# Side-chain preferences of a nanobody against an RNase H domain protein

A helical glutamate, its charge set among leucines and tyrosines, marks the site considered here on an RNase H type-1 domain-containing protein from Enterococcaceae. The binder is a 122-residue nanobody, and each chain is numbered sequentially rather than by an antibody scheme. All structures are predicted, and all outcomes are computed from their interfaces rather than measured.

Target sequence: MLKIFTDAATNLERSGGGIVIISDKQKQLAIPMTEKNNHQAELAVILYALNYLVDHQLNDQSVLLYSDSKTAIKILDQGQTKNKLFLPYLSEFNELAPLFPLLILQWIPEAKNKGADNLARQGLRKEL

Starting nanobody: QVQLVETGGGLVQPGGSLRLSCTASGYLFGFGNMNWVRQAPGKGLEWLSGIEGPENETYYVDSVKGRFTISRDNAKNTLYLQMNSLQPDDTAVYFCARMYGRGDDVSSAKYWGQGTQVTVSS

Structure prediction before any mutation:
């Protein structure tokens, strides 16, 4: 089983993503991202995490992903959105999700997501 | 929807160099698995190179290793292939592709570009 924590940090021009992957191997990622909208950035970092797992053949197990974005969790759980800004992210999620035997998205409070928050702030300072 | 457009192909003499570009429109993750694939005249698809992960890990088929270099610029949503020491058997249509998973399984590609022709001839 993998536990994943994601968070995003945004400014007026870009964003950073933070990812913590917890198993018998612990991985921390700080990612420069292009999204300026905070909800798009939260969706993007979730998708970066899922892509990372697939690319490293870590998707053959149960995955529990935590985010402090209620909006991102709601969109991905419902599988639909009226907001055209979010549709490309939902489309990518729909391509990725079937590649996981079990993928659970879970909301958590910001206070329980500080590790991913720190990484997101680091990602915001990295060059794209 | 993701769209991929290749540019930079053309005619080059043996020993020459070309740089191919693949520009993504729509949504493209900079840490997703992006690949170059070619199809020589009358041949099947041959996977050449891939770049994946936030650390930009790179992979190559043996026949191009040391001659070709894959890279990307995530701010511009652009994938590159620098091709050096080109030979006539490198003549092909070159495609960029979005694949899920690592490596050389072209059947896993979800998005393809239209391709760009590279011709190596004296």

Each variant is built on and compared with the template, the best design so far, which is initially the starting nanobody.

1. Y27R+G30I alters CDR1, where binder Tyr27 rests against target Leu47, Pro88 and Tyr89, and the Gly30 backbone hydrogen-bonds to target Tyr48. With the template as the baseline, the pair keeps predicted affinity about level, and the template stays. Arg27 forms a salt bridge with target Glu35 and still meets Tyr89, while Ile30 grazes target Thr34. The backbone bond disappears, as do binder Pro54's packing on target Tyr52 and binder Tyr100's hydrogen bond to target Glu92. The new salt bridge may offset these losses, although the edits cannot be judged separately.

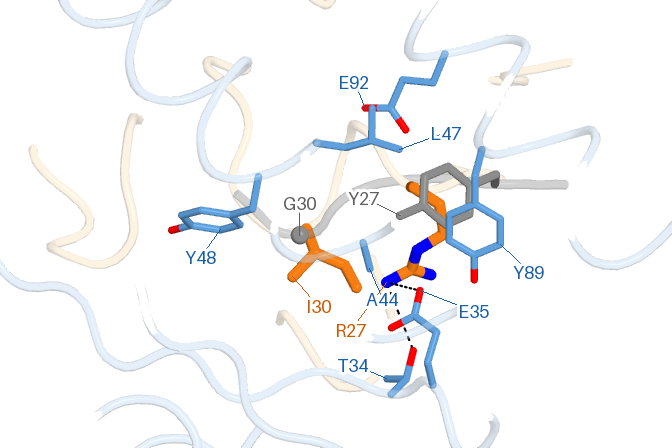
Y27R+G30I, with old side chains in gray, new ones in orange, and target residues including Glu35, Leu47, Tyr48 and Tyr89 in blue. Here and below, any dashes link polar atoms that lie close in one sampled model; the text follows the consensus of the predictions, so the two can differ.

2. Y111R replaces a CDR3 tyrosine that only brushes target Glu95. Predicted binding with Y111R worsens. The nanobody cannot be placed reliably on the target, even though arginine might seem suited to a nearby glutamate. So slight a contact does not explain the loss; the ring may help support the CDR3 loop.

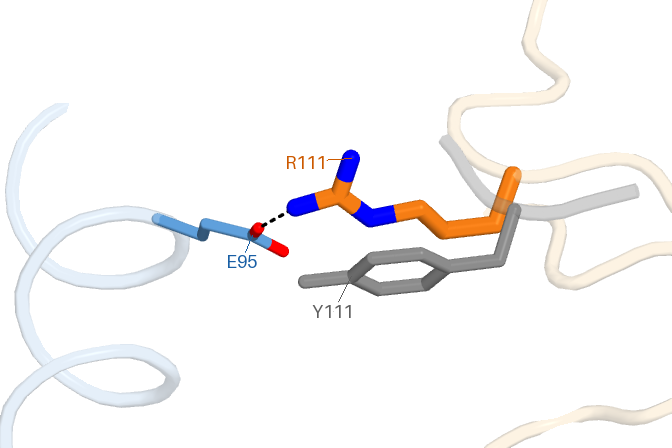
Y111R beside target Glu95.

3. R98N shortens a CDR3 arginine that hydrogen-bonds to target Asn51 and forms a salt bridge with the helical glutamate, Glu92. The computed affinity conferred by R98N trails that of the template by a wide margin. No dependable binding mode emerges. Asparagine has neither the charge nor the reach of arginine, so it probably cannot link these target residues.

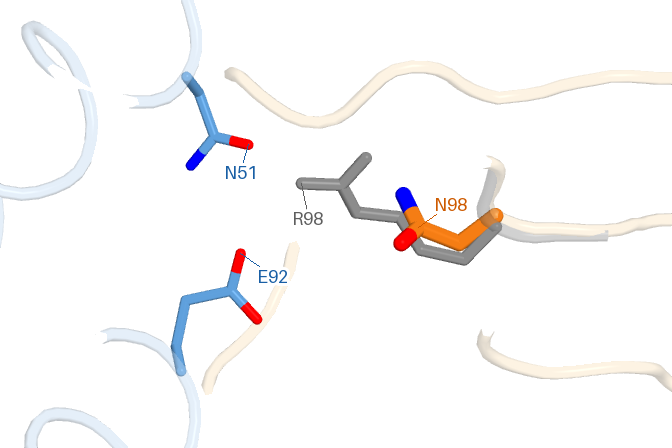
R98N overlaid on the template's pose, with target Asn51 and Glu92.

4. Y100W enlarges a CDR3 tyrosine that hydrogen-bonds to target Glu92 and lies against Glu92, Glu95, Leu96 and Leu99. Introduced into the template, Y100W produces essentially no net change in predicted binding and is not carried forward. Trp100 gives up target Glu92, keeps the other packing and adds Val54, while binder Asn33 settles against target Asp55. The broader ring plausibly makes up in nonpolar contact what it loses in hydrogen bonding.

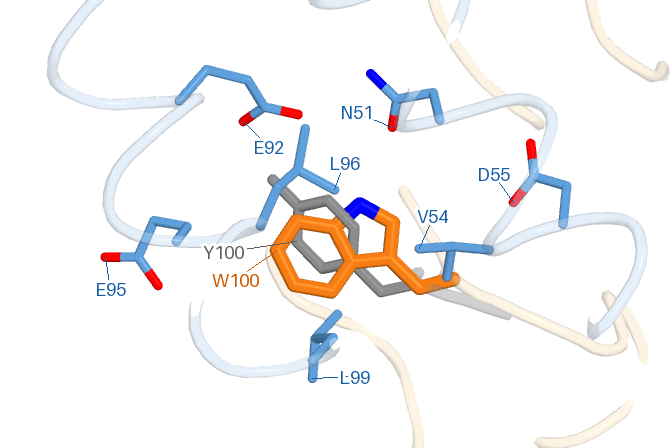
Y100W among target Val54, Glu92, Glu95, Leu96 and Leu99.

5. Y100E puts an acid in place of the same tyrosine, which lies along the target helix from Glu92 to Leu99. Modelled binding under Y100E is severely impaired. The complex has no trustworthy arrangement. A likely reason is that glutamate both removes the ring from the target's leucines and brings negative charge toward its Glu92 and Glu95.

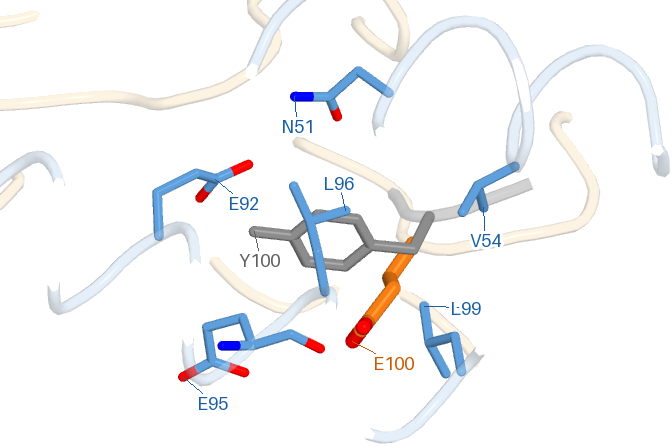
Y100E overlaid on the template's pose, with target Glu92, Glu95, Leu96 and Leu99.

6. Y111N substitutes a small neutral amide for the tyrosine that skims target Glu95. The Y111N variant is expected to bind less tightly than the template. Its position on the target is uncertain. Since charged and neutral replacements both fall short, losing the tyrosine probably matters more than the charge introduced.

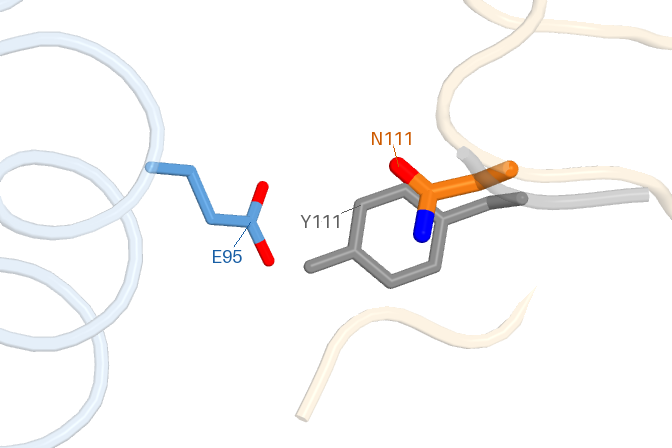
Y111N beside target Glu95.

7. G30T adds a branched side chain to the CDR1 glycine whose backbone bonds to target Tyr48. Relative to the template, G30T keeps predicted affinity near baseline and is not adopted. Thr30 makes no persistent target contact, and binder Tyr27 leaves target Leu47 and Tyr89. Binder Leu28 now meets Tyr89 instead, and binder Arg102 meets target Gln57. CDR1 seems able to trade contacts at little cost.

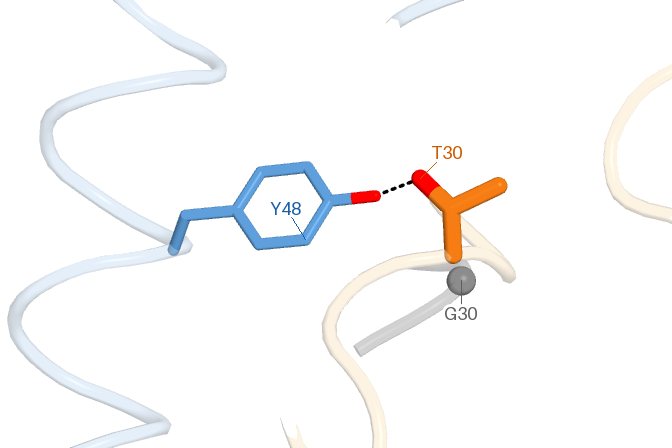
G30T beside target Tyr48.

8. F31M+Y100R replaces the CDR1 phenylalanine resting on target Tyr48 and the CDR3 tyrosine bonded to target Glu92. Predicted binding with F31M+Y100R roughly holds, leaving the template unchanged. Met31 lies against target Ile31 as well as Tyr48, and binder Leu28 reaches target Glu92, whereas Arg100 only grazes target Val54, Asp55 and Leu99. The added CDR1 packing may compensate, or arginine's flat guanidinium group may partly stand in for a ring; the pair cannot distinguish these readings.

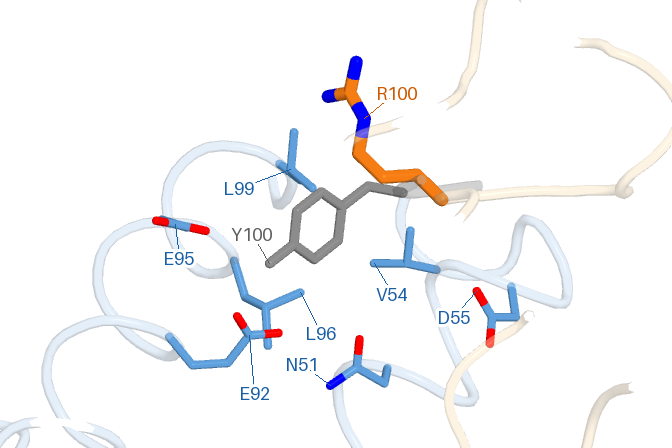
Y100R among target Val54, Asp55, Glu92 and Leu99.

9. G101E places an acid at a CDR3 glycine in slight contact with target Val54 and Asp55. The predicted affinity conferred by G101E falls far below that of the template. No reliable complex is obtained. Glutamate could be repelled by target Asp55, or the loop may need glycine's small size and backbone freedom.

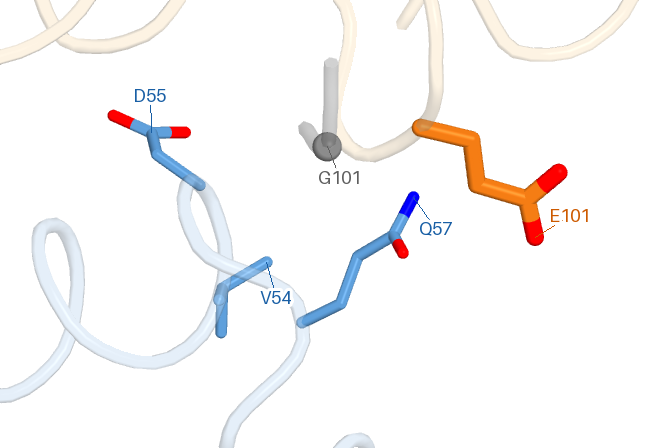
G101E near target Val54, Asp55 and Gln57.

10. Y100N exchanges the ring lying on target Glu92, Glu95, Leu96 and Leu99 for a short amide. Introduced into the template, Y100N produces a loss in computed binding. The binding geometry is left unresolved. The penalty is smaller than with glutamate, consistent with losing the packing without adding charge repulsion.

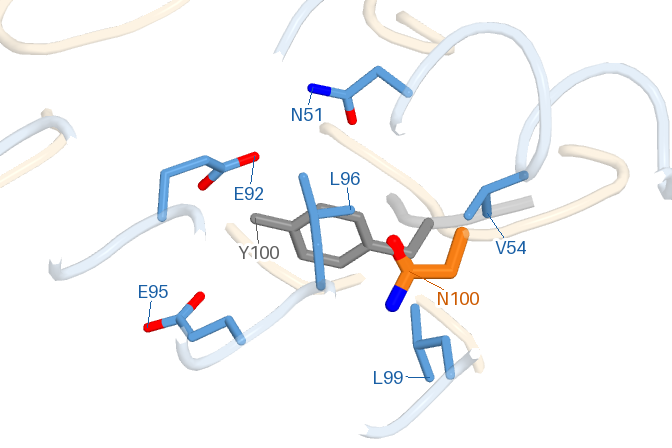
Y100N among target Glu92, Glu95, Leu96 and Leu99.

11. G101Y+Y111N changes the glycine bordering target Val54 and Asp55 together with the tyrosine bordering target Glu95. Predicted binding under G101Y+Y111N is greatly impaired. No convincing placement is found. Y111N alone costs less, so G101Y probably adds harm. With both an acid and a neutral ring disfavored at binder position 101, crowding or backbone strain is a likelier explanation than charge alone.

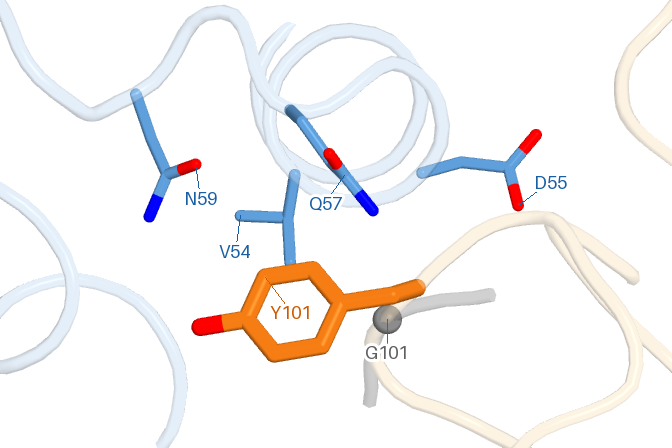
G101Y near target Val54, Asp55, Gln57 and Asn59.

12. M99F introduces a ring at a CDR3 methionine that has no lasting contact with the target. The M99F variant is predicted to bind more tightly and becomes the template. Phe99 merely brushes target Asp55, while binder Asn33 gains packing on that aspartate and binder Tyr27 loses target Leu47. These contacts hardly explain the gain; the stiffer side chain may steady the binder's own loops.

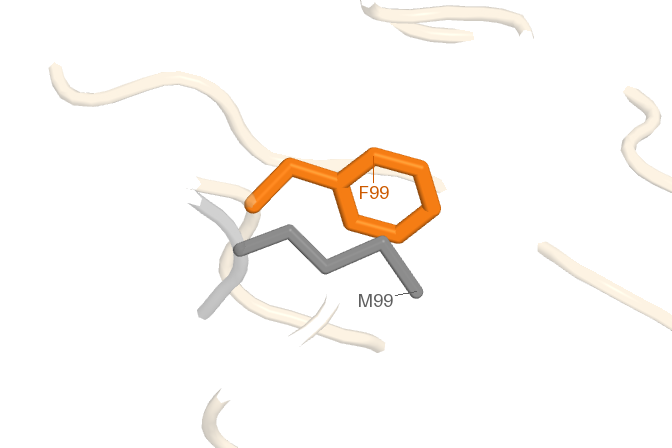
M99F, with no target residue near enough to be drawn.

13. N33H+E52I edits CDR1 Asn33, which rests on target Asp55, and CDR2 Glu52, which holds a like charge close to that aspartate. With the Phe99 template as the baseline, the pair raises predicted affinity, and both edits are carried forward. His33 hydrogen-bonds to target Asp55, and both new side chains pack against it. Binder Tyr27 regains target Leu47, and binder Glu55 pairs with target Lys27 and lies against Leu29. Relief of repulsion and the new hydrogen bond are both plausible causes, but neither edit is tested alone.

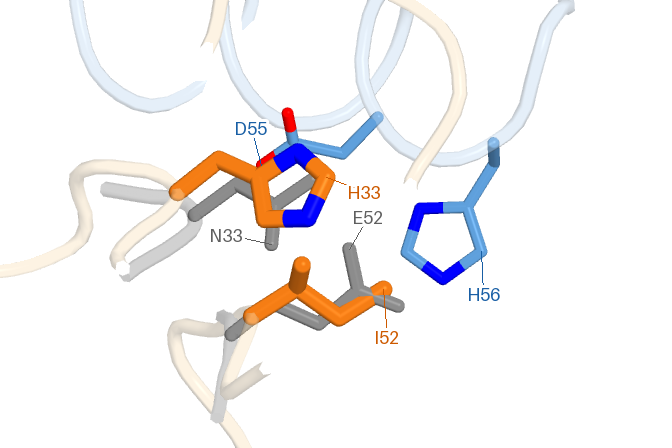
N33H+E52I beside target Asp55 and His56.

14. G103T adds a side chain to a CDR3 glycine with no consistent target contact. Modelled binding with G103T holds about steady, and the template keeps glycine. Thr103 lightly touches target Asp55, while binder Tyr27 loses packing on target Leu47 and Glu92. Position 103 apparently has room for threonine but offers it little to grip.

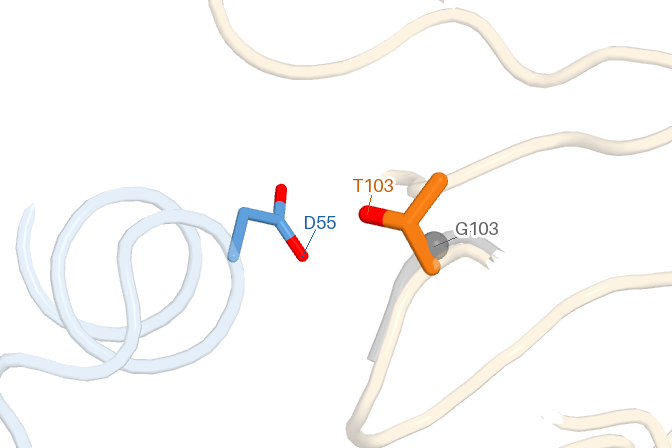
G103T near target Asp55.

15. Y100K puts a flexible cation in place of the tyrosine that bonds to target Glu92 and covers Glu95, Leu96 and Leu99. The affinity computed for Y100K trails far behind that of the template. Lys100 barely reaches target Val54 and Leu99. Binder Arg98 loses its hydrogen bond to target Asn51, and binder Tyr27 and Pro54 part from target Leu47 and Leu29, respectively. Positive charge alone seems a poor substitute for a broad, flat side chain, despite the nearby glutamates. The arginine tolerated earlier has a planar end and comes with a second edit on a different template.

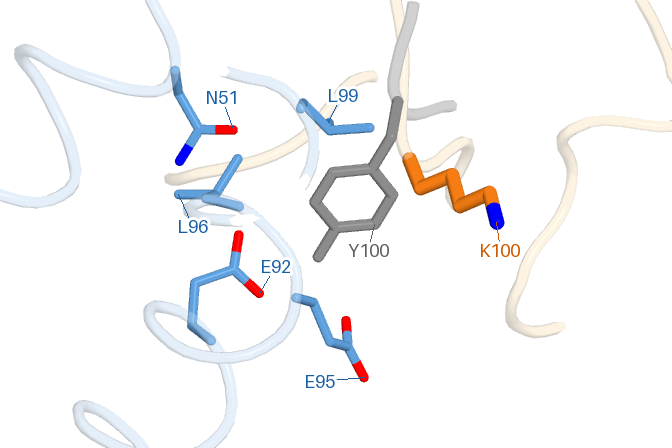
Y100K among target Asn51, Glu92, Glu95, Leu96 and Leu99.

16. R102Y replaces a CDR3 arginine that just reaches target Gln57. Introduced into the template, R102Y produces a gain in predicted binding and is kept. Tyr102 lies against target Gln57, although binder His33 loses its hydrogen bond to target Asp55, and binder Tyr27 and Tyr100 lose target Leu47 and Leu99, respectively. A rigid ring may offer the glutamine a better packing surface than a mobile arginine does.

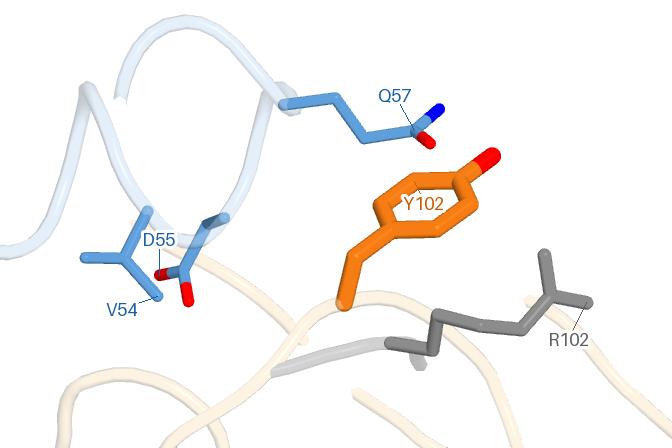
R102Y near target Val54, Asp55 and Gln57.

The best design overall carries N33H+E52I+M99F+R102Y. Its predicted binding is far better than that of the starting nanobody, and its interface is modelled with confidence.

Final nanobody: QVQLVETGGGLVQPGGSLRLSCTASGYLFGFGHMNWVRQAPGKGLEWLSGIIGPENETYYVDSVKGRFTISRDNAKNTLYLQMNSLQPDDTAVYFCARFYGYGDDVSSAKYWGQGTQVTVSS

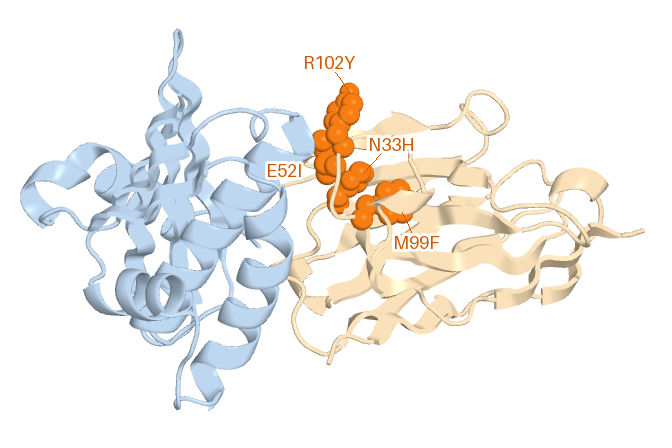
The final complex, with the target in pale blue, the binder in pale orange and side chains that differ from the start as orange spheres.

The predictions favor a binder anchored by CDR3 around target Glu92. Binder position 98 is best served by a long cation, with arginine linking target Asn51 and Glu92. Position 100 prefers an aromatic ring, tyrosine or tryptophan, against target Glu95 and Leu96. Glycine is favored at 101 and tyrosine at 111, which in the final model hydrogen-bonds to target Glu95, the salt-bridge partner of binder Lys110.

Around target Asp55 and Gln57, the predictions favor binder Phe99, Tyr102, and His33 together with Ile52. The binder's Pro54, Glu55 and Glu57 extend the interface to target Lys27, Leu29, Ile31, Tyr52 and His56, and its Phe29 covers target Ala44, Leu47 and Glu92, though these binder positions are never varied. CDR1 positions 27, 30 and 31 appear comparatively tolerant. The changes to avoid, on these predictions, are shortening Arg98 to an amide, placing an acid, a short amide or lysine at 100, adding bulk at 101, exchanging Tyr111 for a nonaromatic polar residue and, probably, leaving a negative charge facing target Asp55.